# Mutating a nanobody against putative flavodoxin-1

The target is putative flavodoxin-1 from Halolactibacillus.

Target sequence: MKACFVYTSLTGNTKAIIDMINQEMLSSGIETKVYKIKDLSYDTLTSYDYLIIGTYTFGNGVLPKEMRPLYDYFSRVNMPSLKTAIVGTGDRFYPYFCGAVDQLVEPLKQHTDLRVTMKVELYPEEKDKVKIPRLIHSLTK

Starting nanobody, numbered sequentially along the chain: EVQLVESGGGLVQAGESLRLSCAASGSTSSIIVEGWYRQPPGKQREGVAAILPRGRLHYAESVKGRFAISKANAKNTVYLQMNSLRPEDTAVYYCKVESEDGIYWGQGTQVTVSS

Predicted starting complex, target first:
């Protein structure tokens, strides 16, 4: 079983949660590859069983511009056997907490097997880490 | 890259006002969100006020009606007008900017409100 992680991160918060999930998947015997969104070759996604997308959100609830091509790709390409997860970081001070996650739900739910989403406030804490086994179970079951 | 310099902090008595300034320099044309955060003694940093895209203003519930955020675009300066100050407003106040290439913070300015 093979998993692709693709992420974008400004302050390291998204990278941190992605790395923690990756470490747990590796210890469960799943082969993984990790890409920054700008380095992803979309045509290779057919070789993976799982896709985990990590994104941050700007303060107005907007998807980062570097995530727009991924949004557009899954708005037009069907991969119904690709099991997907969306993981996001955000700041609850703003009115649309982790709005980038919610924006990605629409194309991923319609065009992939979207299994789970996870929203993290700022840097991952112990309360976030304890959710990782359940995320992986939801993704892989 | 954006550099931020706060000023205007100090010691005041409860009920008085202060105005904080945050001067931005560098790649200021890529700024998307400007705001103020604060860190009270012994507490985590918390959001206070922000200017969102299209000029929409957003405030923490605890400061609504007392604080006002504004911007002078010609000066690349964001202000926080703090009225009716309370001892609970005592904190280090930080300017924050979200831009296309990163999130930037100032060094902070101390505000102390005595009763």
């Amino acid at each position: 079983m093979k998993a692709c992680f693709v992420y974008t991160s400004l302050t390291g918060n998204t990278k941190a949660i992605i790395d923690m999930i990756n470490q747990e998947m590796l210890s469960s015997g799943i082969e993984t590859k990790v890409y920054k969104i700008k380095d992803l070759s979309y045509d290779t996604l057919t070789s993976y069983d799982y896709l985990i997308i990590g994104t941050y959100t700007f303060g107005n609830g907007v998807l980062p511009k570097e995530m727009r091509p991924l949004y557009d790709y899954f708005s037009r390409v069907n991969m119904p056997s690709l099991k997907t997860a969306i993981v996001g970081t955000g700041d609850r001070f703003y009115p649309y907490f982790c709005g980038a996650v919610d924006q990605l739900v629409e194309p991923l739910k319609q065009h992939t097997d979207l299994r789970v989403t996870m929203k993290v406030e700022l840097y991952p804490e112990e309360k976030d880490k304890v959710k990782i086994p359940r995320l992986i179970h939801s993704l892989t079951k | 890259e954006v550099q931020l310099v706060e000023s205007g902090g100090g010691l005041v008595q409860a009920g008085e006002s202060l105005r904080l300034s945050c001067a931005a320099s560098g790649s200021t044309s890529s700024i998307i969100v400007e705001g103020w955060y604060r860190q009270p003694p012994g507490k985590q940093r918390e959001g206070v006020a922000a200017i969102l895209p299209r000029g929409r203003l957003h405030y923490a519930e605890s400061v609504k009606g007392r604080f006002a955020i504004s911007k002078a675009n010609a000066k690349n300066t964001v202000y926080l007008q703090m009225n009716s100050l309370r001892p609970e407003d005592t904190a280090v106040y930080y300017c924050k900017v979200e831009s296309e290439d990163g999130i930037y913070w100032g060094q902070g300015t101390q505000v102390t409100v005595s009763s």

Every structure and every effect on binding described here comes from computation, not experiment.

## Tryptophan in place of Tyr59, proline in place of Glu98, glycine in place of Ser99

Problem: The binder's Glu98 packs against target Phe58 and Tyr94, and hydrogen-bonds to Tyr94 and the Gly59 backbone. Binder Tyr59 and Ser99 only graze target Phe93 and Phe58, respectively. How does this design compare with its parent, the best design so far?

Solution: The modelled interaction gets weaker, and the parent stays. No reliable pose emerges, so the new contacts are unknown. Proline cannot reproduce glutamate's hydrogen bonds, though any of the three mutations could be responsible.

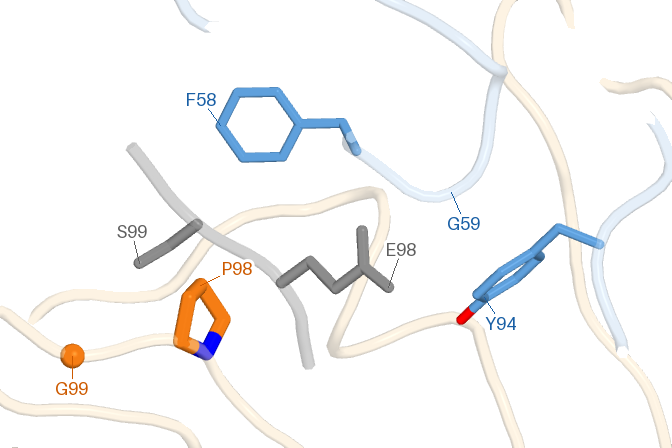
Proline in place of Glu98 and glycine in place of Ser99, laid onto the parent's pose near target Phe58, Gly59 and Tyr94, with old side chains gray, new ones orange and the target blue. Dashes in these pictures mark polar contacts in a single prediction; the text goes by what most predictions agree on, which may be fewer bonds.

## Glutamate in place of Arg54, valine in place of Ile103

Problem: Binder Arg54, in CDR2, has no lasting target contact, while Ile103, in CDR3, rests on target Leu10 and Thr11. What follows from reversing one's charge and shortening the other?

Solution: The pair is predicted to be neutral and is not kept. Glu54 also stays clear of the target, and Val103 covers the same two residues, suggesting that the smaller branched side chain suffices.

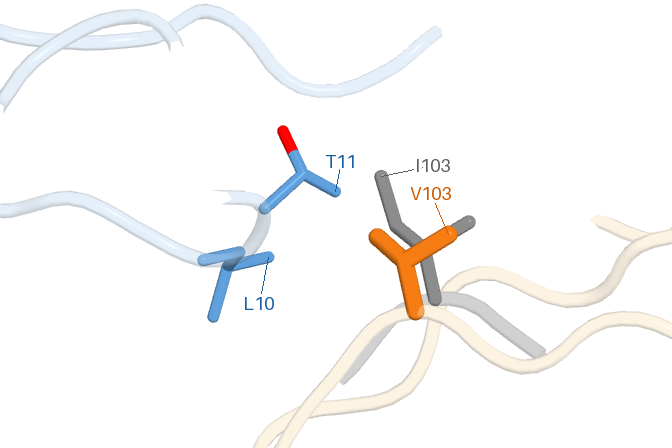
Valine in place of Ile103, beside target Leu10 and Thr11.

## Serine in place of Pro53, valine in place of Ile103

Problem: Binder Pro53 packs against target Asn60, and Ile103 against target Leu10 and Thr11. How does this pairing fare?

Solution: Computed binding goes up sharply, making this the new parent. Ser53 only brushes Asn60, but binder Val33 and Leu52 now pack against it, and Val103 retains isoleucine's contacts. Meanwhile, binder Lys96 loses its salt bridge to target Asp91, and Glu98 its hydrogen bond and packing with target Tyr94. Removing proline's ring may let CDR2 settle differently, although serine is never tested alone.

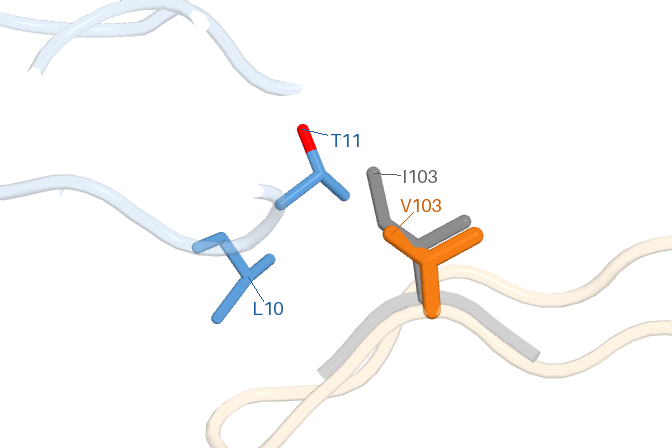
Valine in place of Ile103, next to target Leu10 and Thr11.

## Valine in place of Lys96, phenylalanine in place of Asp101

Problem: In this parent, binder Lys96 lightly touches target Asp91 and Tyr94, and Asp101 grazes target Leu10. What happens when both CDR3 charges become hydrophobic?

Solution: The modelled interaction gets much weaker, with no trustworthy pose, and both mutations are dropped. Lysine's charge near Asp91 may matter even without a steady bridge, or phenylalanine may be too bulky.

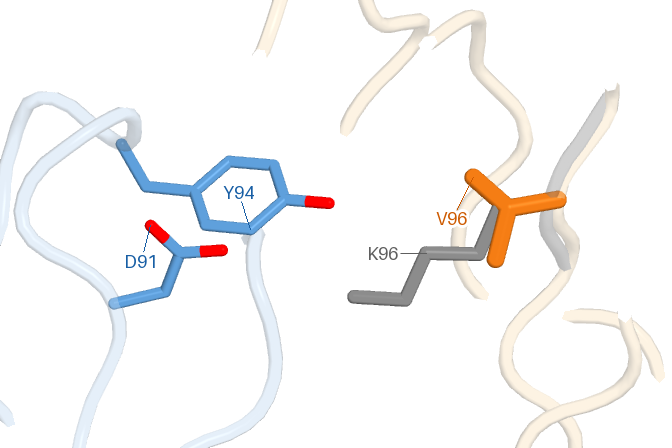
Valine in place of Lys96, laid onto the parent's pose near target Asp91 and Tyr94.

## Alanine in place of Ser99

Problem: Binder Ser99 skims target Leu10 and Phe58. Does its hydroxyl matter?

Solution: Computed binding holds level, and the parent stays. Alanine makes the same faint contacts, so the hydroxyl seems dispensable.

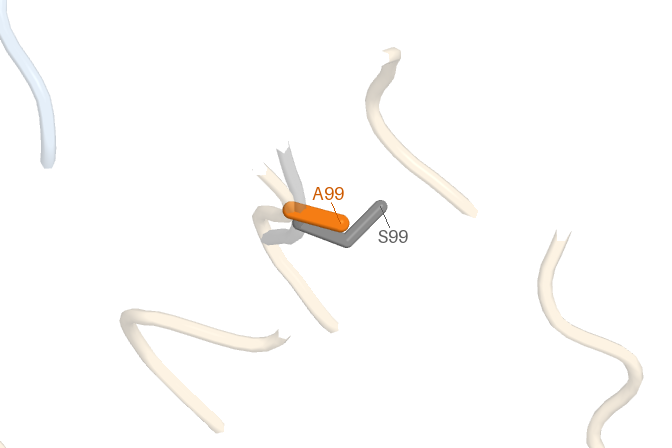
Alanine in place of Ser99, with no target residue close enough to draw.

## Phenylalanine in place of Ser99, leucine in place of Glu100

Problem: Binder Ser99 lies at the edge of target Leu10 and Phe58, while Glu100 packs against target Lys65 and forms a salt bridge with it. How do two hydrophobic replacements fare?

Solution: They are predicted to be strongly deleterious and are discarded. Without a dependable pose the cause is uncertain: leucine cannot form the salt bridge, and phenylalanine may crowd the loop.

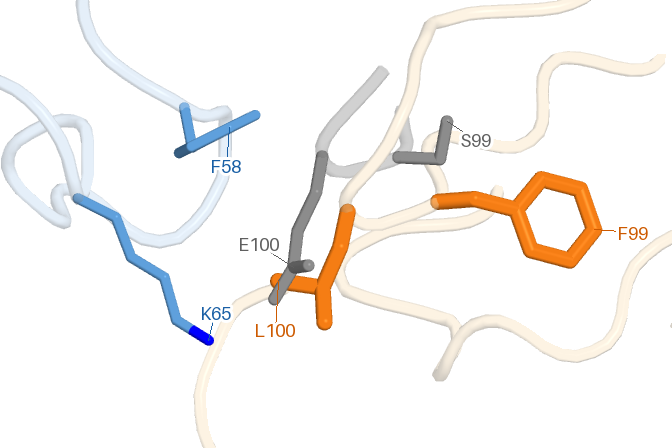
Phenylalanine in place of Ser99 and leucine in place of Glu100, laid onto the parent's pose near target Phe58 and Lys65.

## Glutamate in place of Arg54

Problem: Binder Arg54 still makes no steady target contact. What does charge reversal do on its own?

Solution: Computed binding goes up, and Glu54 is carried forward. It makes no steady contact either, so contacts do not explain the gain. Its earlier neutral showing, paired with Val103 while Pro53 was present, suggests a dependence on context.

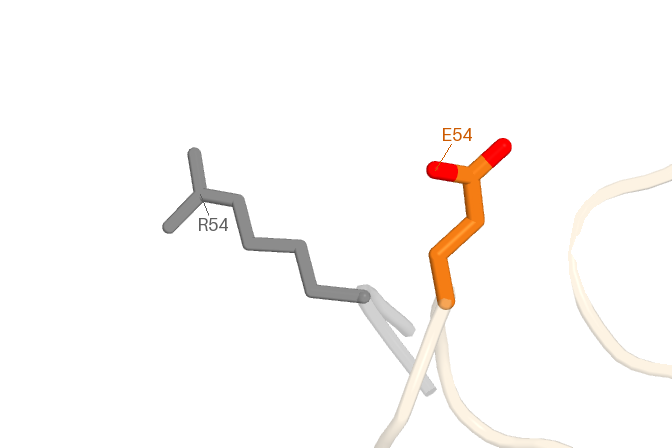
Glutamate in place of Arg54, with no target residue near enough to show.

## Phenylalanine in place of Leu52

Problem: Binder Leu52, in CDR2, nestles against target Asn60, Tyr94 and Pro95. How does an aromatic ring do here?

Solution: The modelled interaction gets weaker, so leucine stays. Phe52 reaches target Gly59, Asn60 and Tyr94 but no longer packs on Pro95. Binder Ile32 gains contact with Asn60, while Val33 loses its packing on Gly59 and Asn60. The rigid ring probably disturbs how these neighbours fit together.

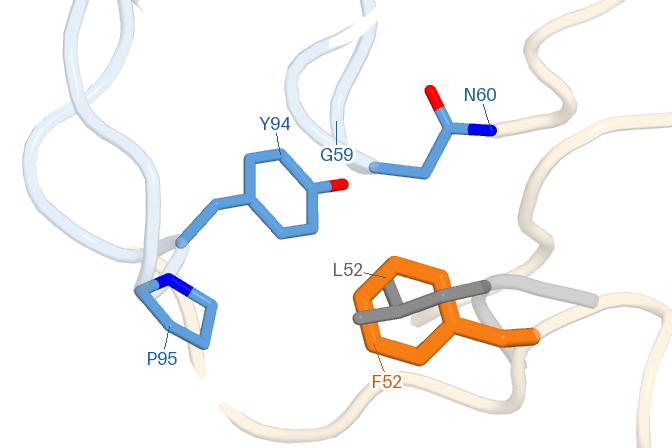
Phenylalanine in place of Leu52, among target Gly59, Asn60, Tyr94 and Pro95.

## Lysine in place of His58

Problem: Binder His58, in CDR2, packs against target Phe93 and Pro95 and hydrogen-bonds to the Phe93 backbone. What does a flexible, charged side chain do instead?

Solution: Computed binding goes down steeply, and histidine is retained. Lys58 still lies against Phe93, but the hydrogen bond and Pro95 contact vanish, as does binder Ala50's packing on Phe93. Histidine's ring likely supplies a flat surface and a well-placed polar atom that lysine cannot match.

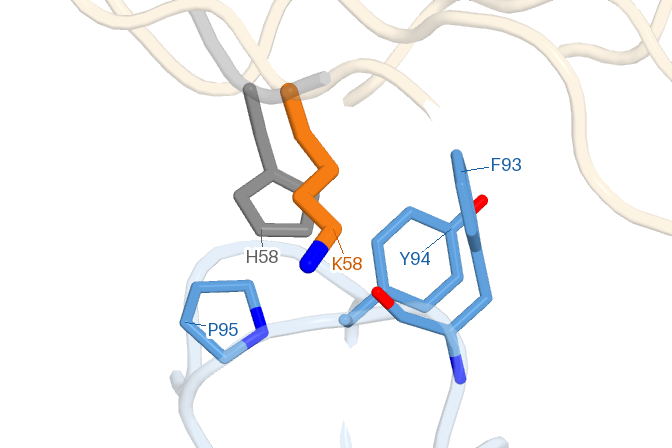
Lysine in place of His58, by target Phe93, Tyr94 and Pro95.

## Valine in place of Leu52, histidine in place of Arg56, threonine in place of Tyr59

Problem: Binder Leu52 contacts target Asn60, Tyr94 and Pro95, while Arg56 and Tyr59 just brush target Asn60 and Phe93, respectively. What comes of three smaller side chains?

Solution: The combination is predicted to be deleterious, and the parent stands. His56 and Thr59 make no lasting contact. Val52, like phenylalanine, exchanges Pro95 for target Gly59, hinting that the Pro95 contact matters, though the other mutations may contribute.

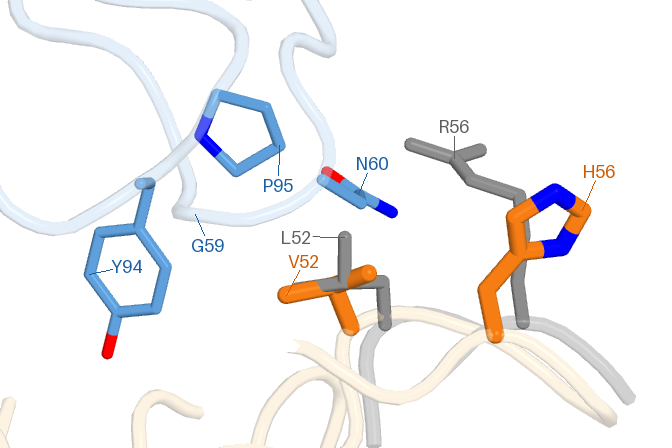
Valine in place of Leu52 and histidine in place of Arg56, near target Gly59, Asn60, Tyr94 and Pro95.

## Valine in place of Ile32, glycine in place of Glu54

Problem: Binder Ile32, in CDR1, leans on target Phe58, whereas Glu54 has no steady partner. What does trimming both do?

Solution: The modelled interaction gets far weaker, and neither mutation is kept. Val32 leaves Phe58 and only grazes target Asn60, while Gly54 makes no steady contact. Valine may be too short to reach the ring, but glycine also removes a favorable glutamate and may loosen CDR2.

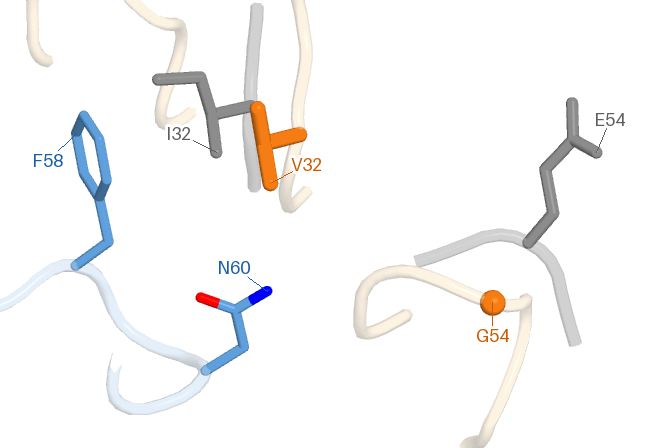
Valine in place of Ile32 and glycine in place of Glu54, with target Phe58 and Asn60.

## Threonine in place of Asp101

Problem: Binder Asp101 makes only glancing contact with target Leu10. Does its charge count?

Solution: The mutation is predicted to be neutral, leaving the parent unchanged. Threonine touches Leu10 just as lightly, so the charge appears to add little.

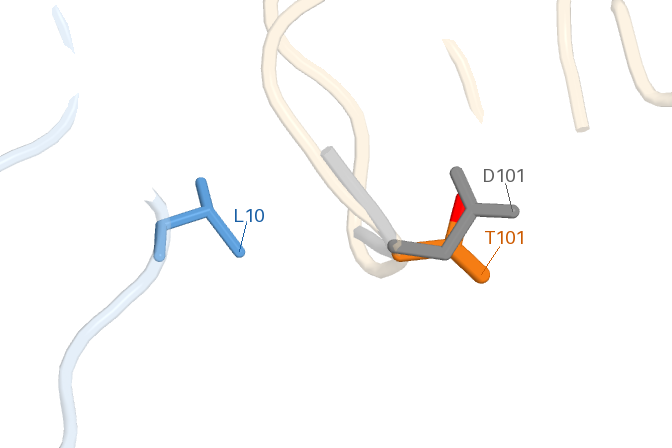
Threonine in place of Asp101, near target Leu10.

## Threonine in place of Val33, lysine in place of Leu52, asparagine in place of Lys96

Problem: Binder Val33 and Leu52 both pack against target Asn60 and Tyr94, with Val33 also on Gly59 and Leu52 on Pro95. In this parent, binder Lys96 forms a salt bridge with target Asp91. How do these polar replacements fare?

Solution: Computed binding goes down greatly, no convincing pose is found, and the parent stays. Placing polar groups in a hydrophobic cluster and removing a charge pair are both plausible causes that this design cannot separate.

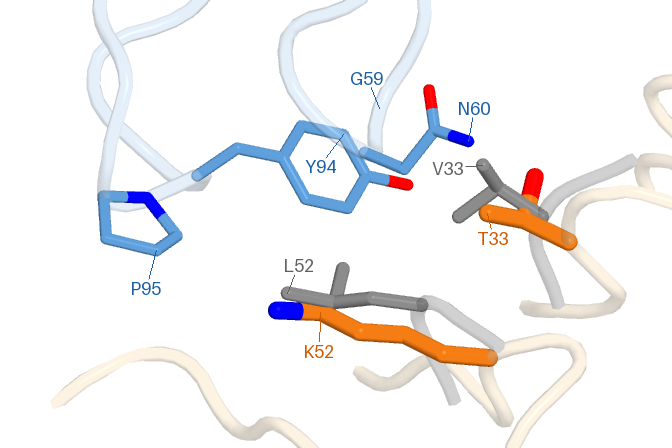
Threonine in place of Val33 and lysine in place of Leu52, laid onto the parent's pose near target Gly59, Asn60, Tyr94 and Pro95.

## Proline in place of Glu100

Problem: Binder Glu100 now only skims target Leu10 and Lys65. What does proline do at this point in CDR3?

Solution: Computed binding is essentially unchanged, and the mutation is not adopted. Pro100 grazes target Leu10, Tyr56 and Phe58, and the Lys65 contact seems expendable.

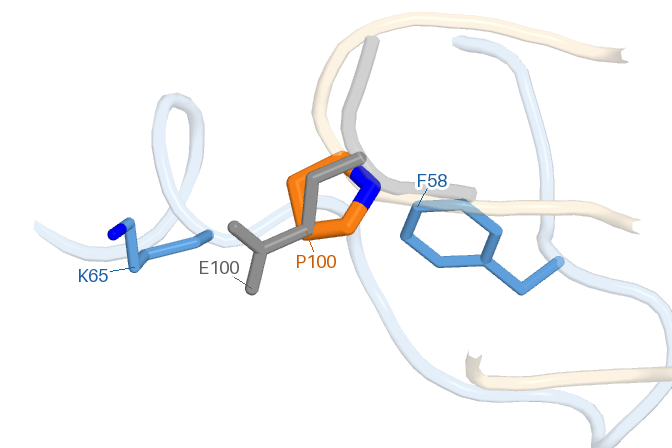
Proline in place of Glu100, with target Phe58 and Lys65.

## Alanine in place of Ser99, proline in place of Glu100, threonine in place of Asp101

Problem: Binder Ser99, Glu100 and Asp101 all brush target Leu10, with Ser99 also near Phe58 and Glu100 near Lys65. Each mutation alone is predicted to be neutral. What about all three?

Solution: Together they are predicted to be beneficial, and this design becomes the parent. All three still touch Leu10 lightly, and Ala99 and Pro100 graze Phe58. These faint contacts do not explain the gain, which may come from a stiffer, less acidic loop.

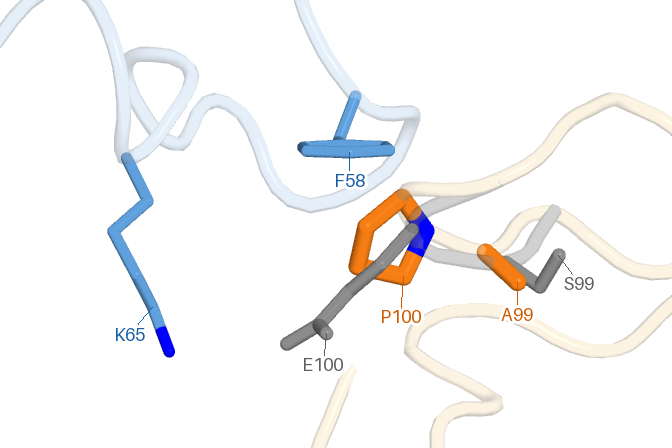
Alanine in place of Ser99 and proline in place of Glu100, near target Phe58 and Lys65.

## Threonine in place of Arg56, threonine in place of Glu98

Problem: Binder Arg56 brushes target Asn60 and Tyr96, while Glu98 packs against target Phe58 and hydrogen-bonds to the Gly59 backbone. What happens when both are shortened?

Solution: The modelled interaction gets much weaker, and the parent is retained. No reliable pose emerges. Threonine may be too short to take over Glu98's hydrogen bond, but losing Arg56 could also matter.

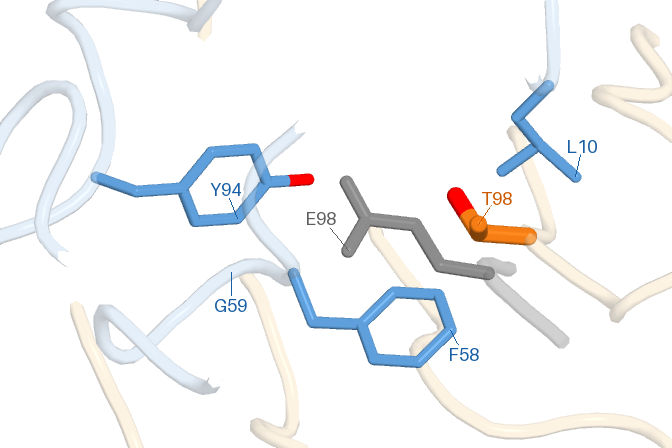
Threonine in place of Glu98, laid onto the parent's pose near target Leu10, Phe58, Gly59 and Tyr94.

## What this target wants from a binder

The best design carries Ser53, Glu54, Ala99, Pro100, Thr101 and Val103. Its interface is confidently predicted, and its computed binding is far stronger than the starting nanobody's.

Final sequence: EVQLVESGGGLVQAGESLRLSCAASGSTSSIIVEGWYRQPPGKQREGVAAILSEGRLHYAESVKGRFAISKANAKNTVYLQMNSLRPEDTAVYYCKVEAPTGVYWGQGTQVTVSS

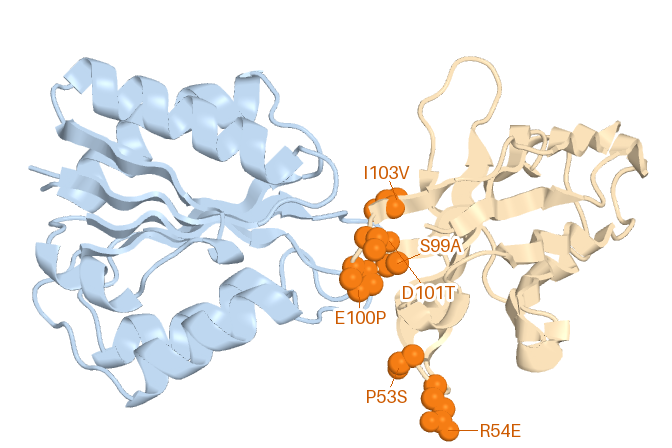
The final complex, with the target pale blue, the binder pale orange and side chains that differ from the start as orange spheres.

The predictions favor closely fitted aliphatic side chains against the target's loops: binder Ile32 on Phe58, Val33 on Gly59, Asn60 and Tyr94, Leu52 on Asn60, Tyr94 and Pro95, and Val103 on Leu10 and Thr11. Binder Ala50, never varied, packs against target Phe93 and Tyr94.

They also favor keeping the polar anchors. Binder His58 offers target Phe93 a ring and a hydrogen bond, Glu98 reaches the target's Gly59 backbone, and Lys96 pairs with target Asp91. Framework Tyr37, also never varied, hydrogen-bonds to target Asp91 and Tyr94. Of these anchors, only His58 is tested alone.

The predicted gains come from the margins: Ser53 together with Val103, then Glu54, then Ala99, Pro100 and Thr101 as a group. The models argue against phenylalanine at binder position 52 and lysine at 58. Less certainly, because other mutations accompany them, they discourage shortening Ile32, replacing Lys96 or Glu98, making positions 33 and 52 polar, and putting large hydrophobic residues at 99 to 101.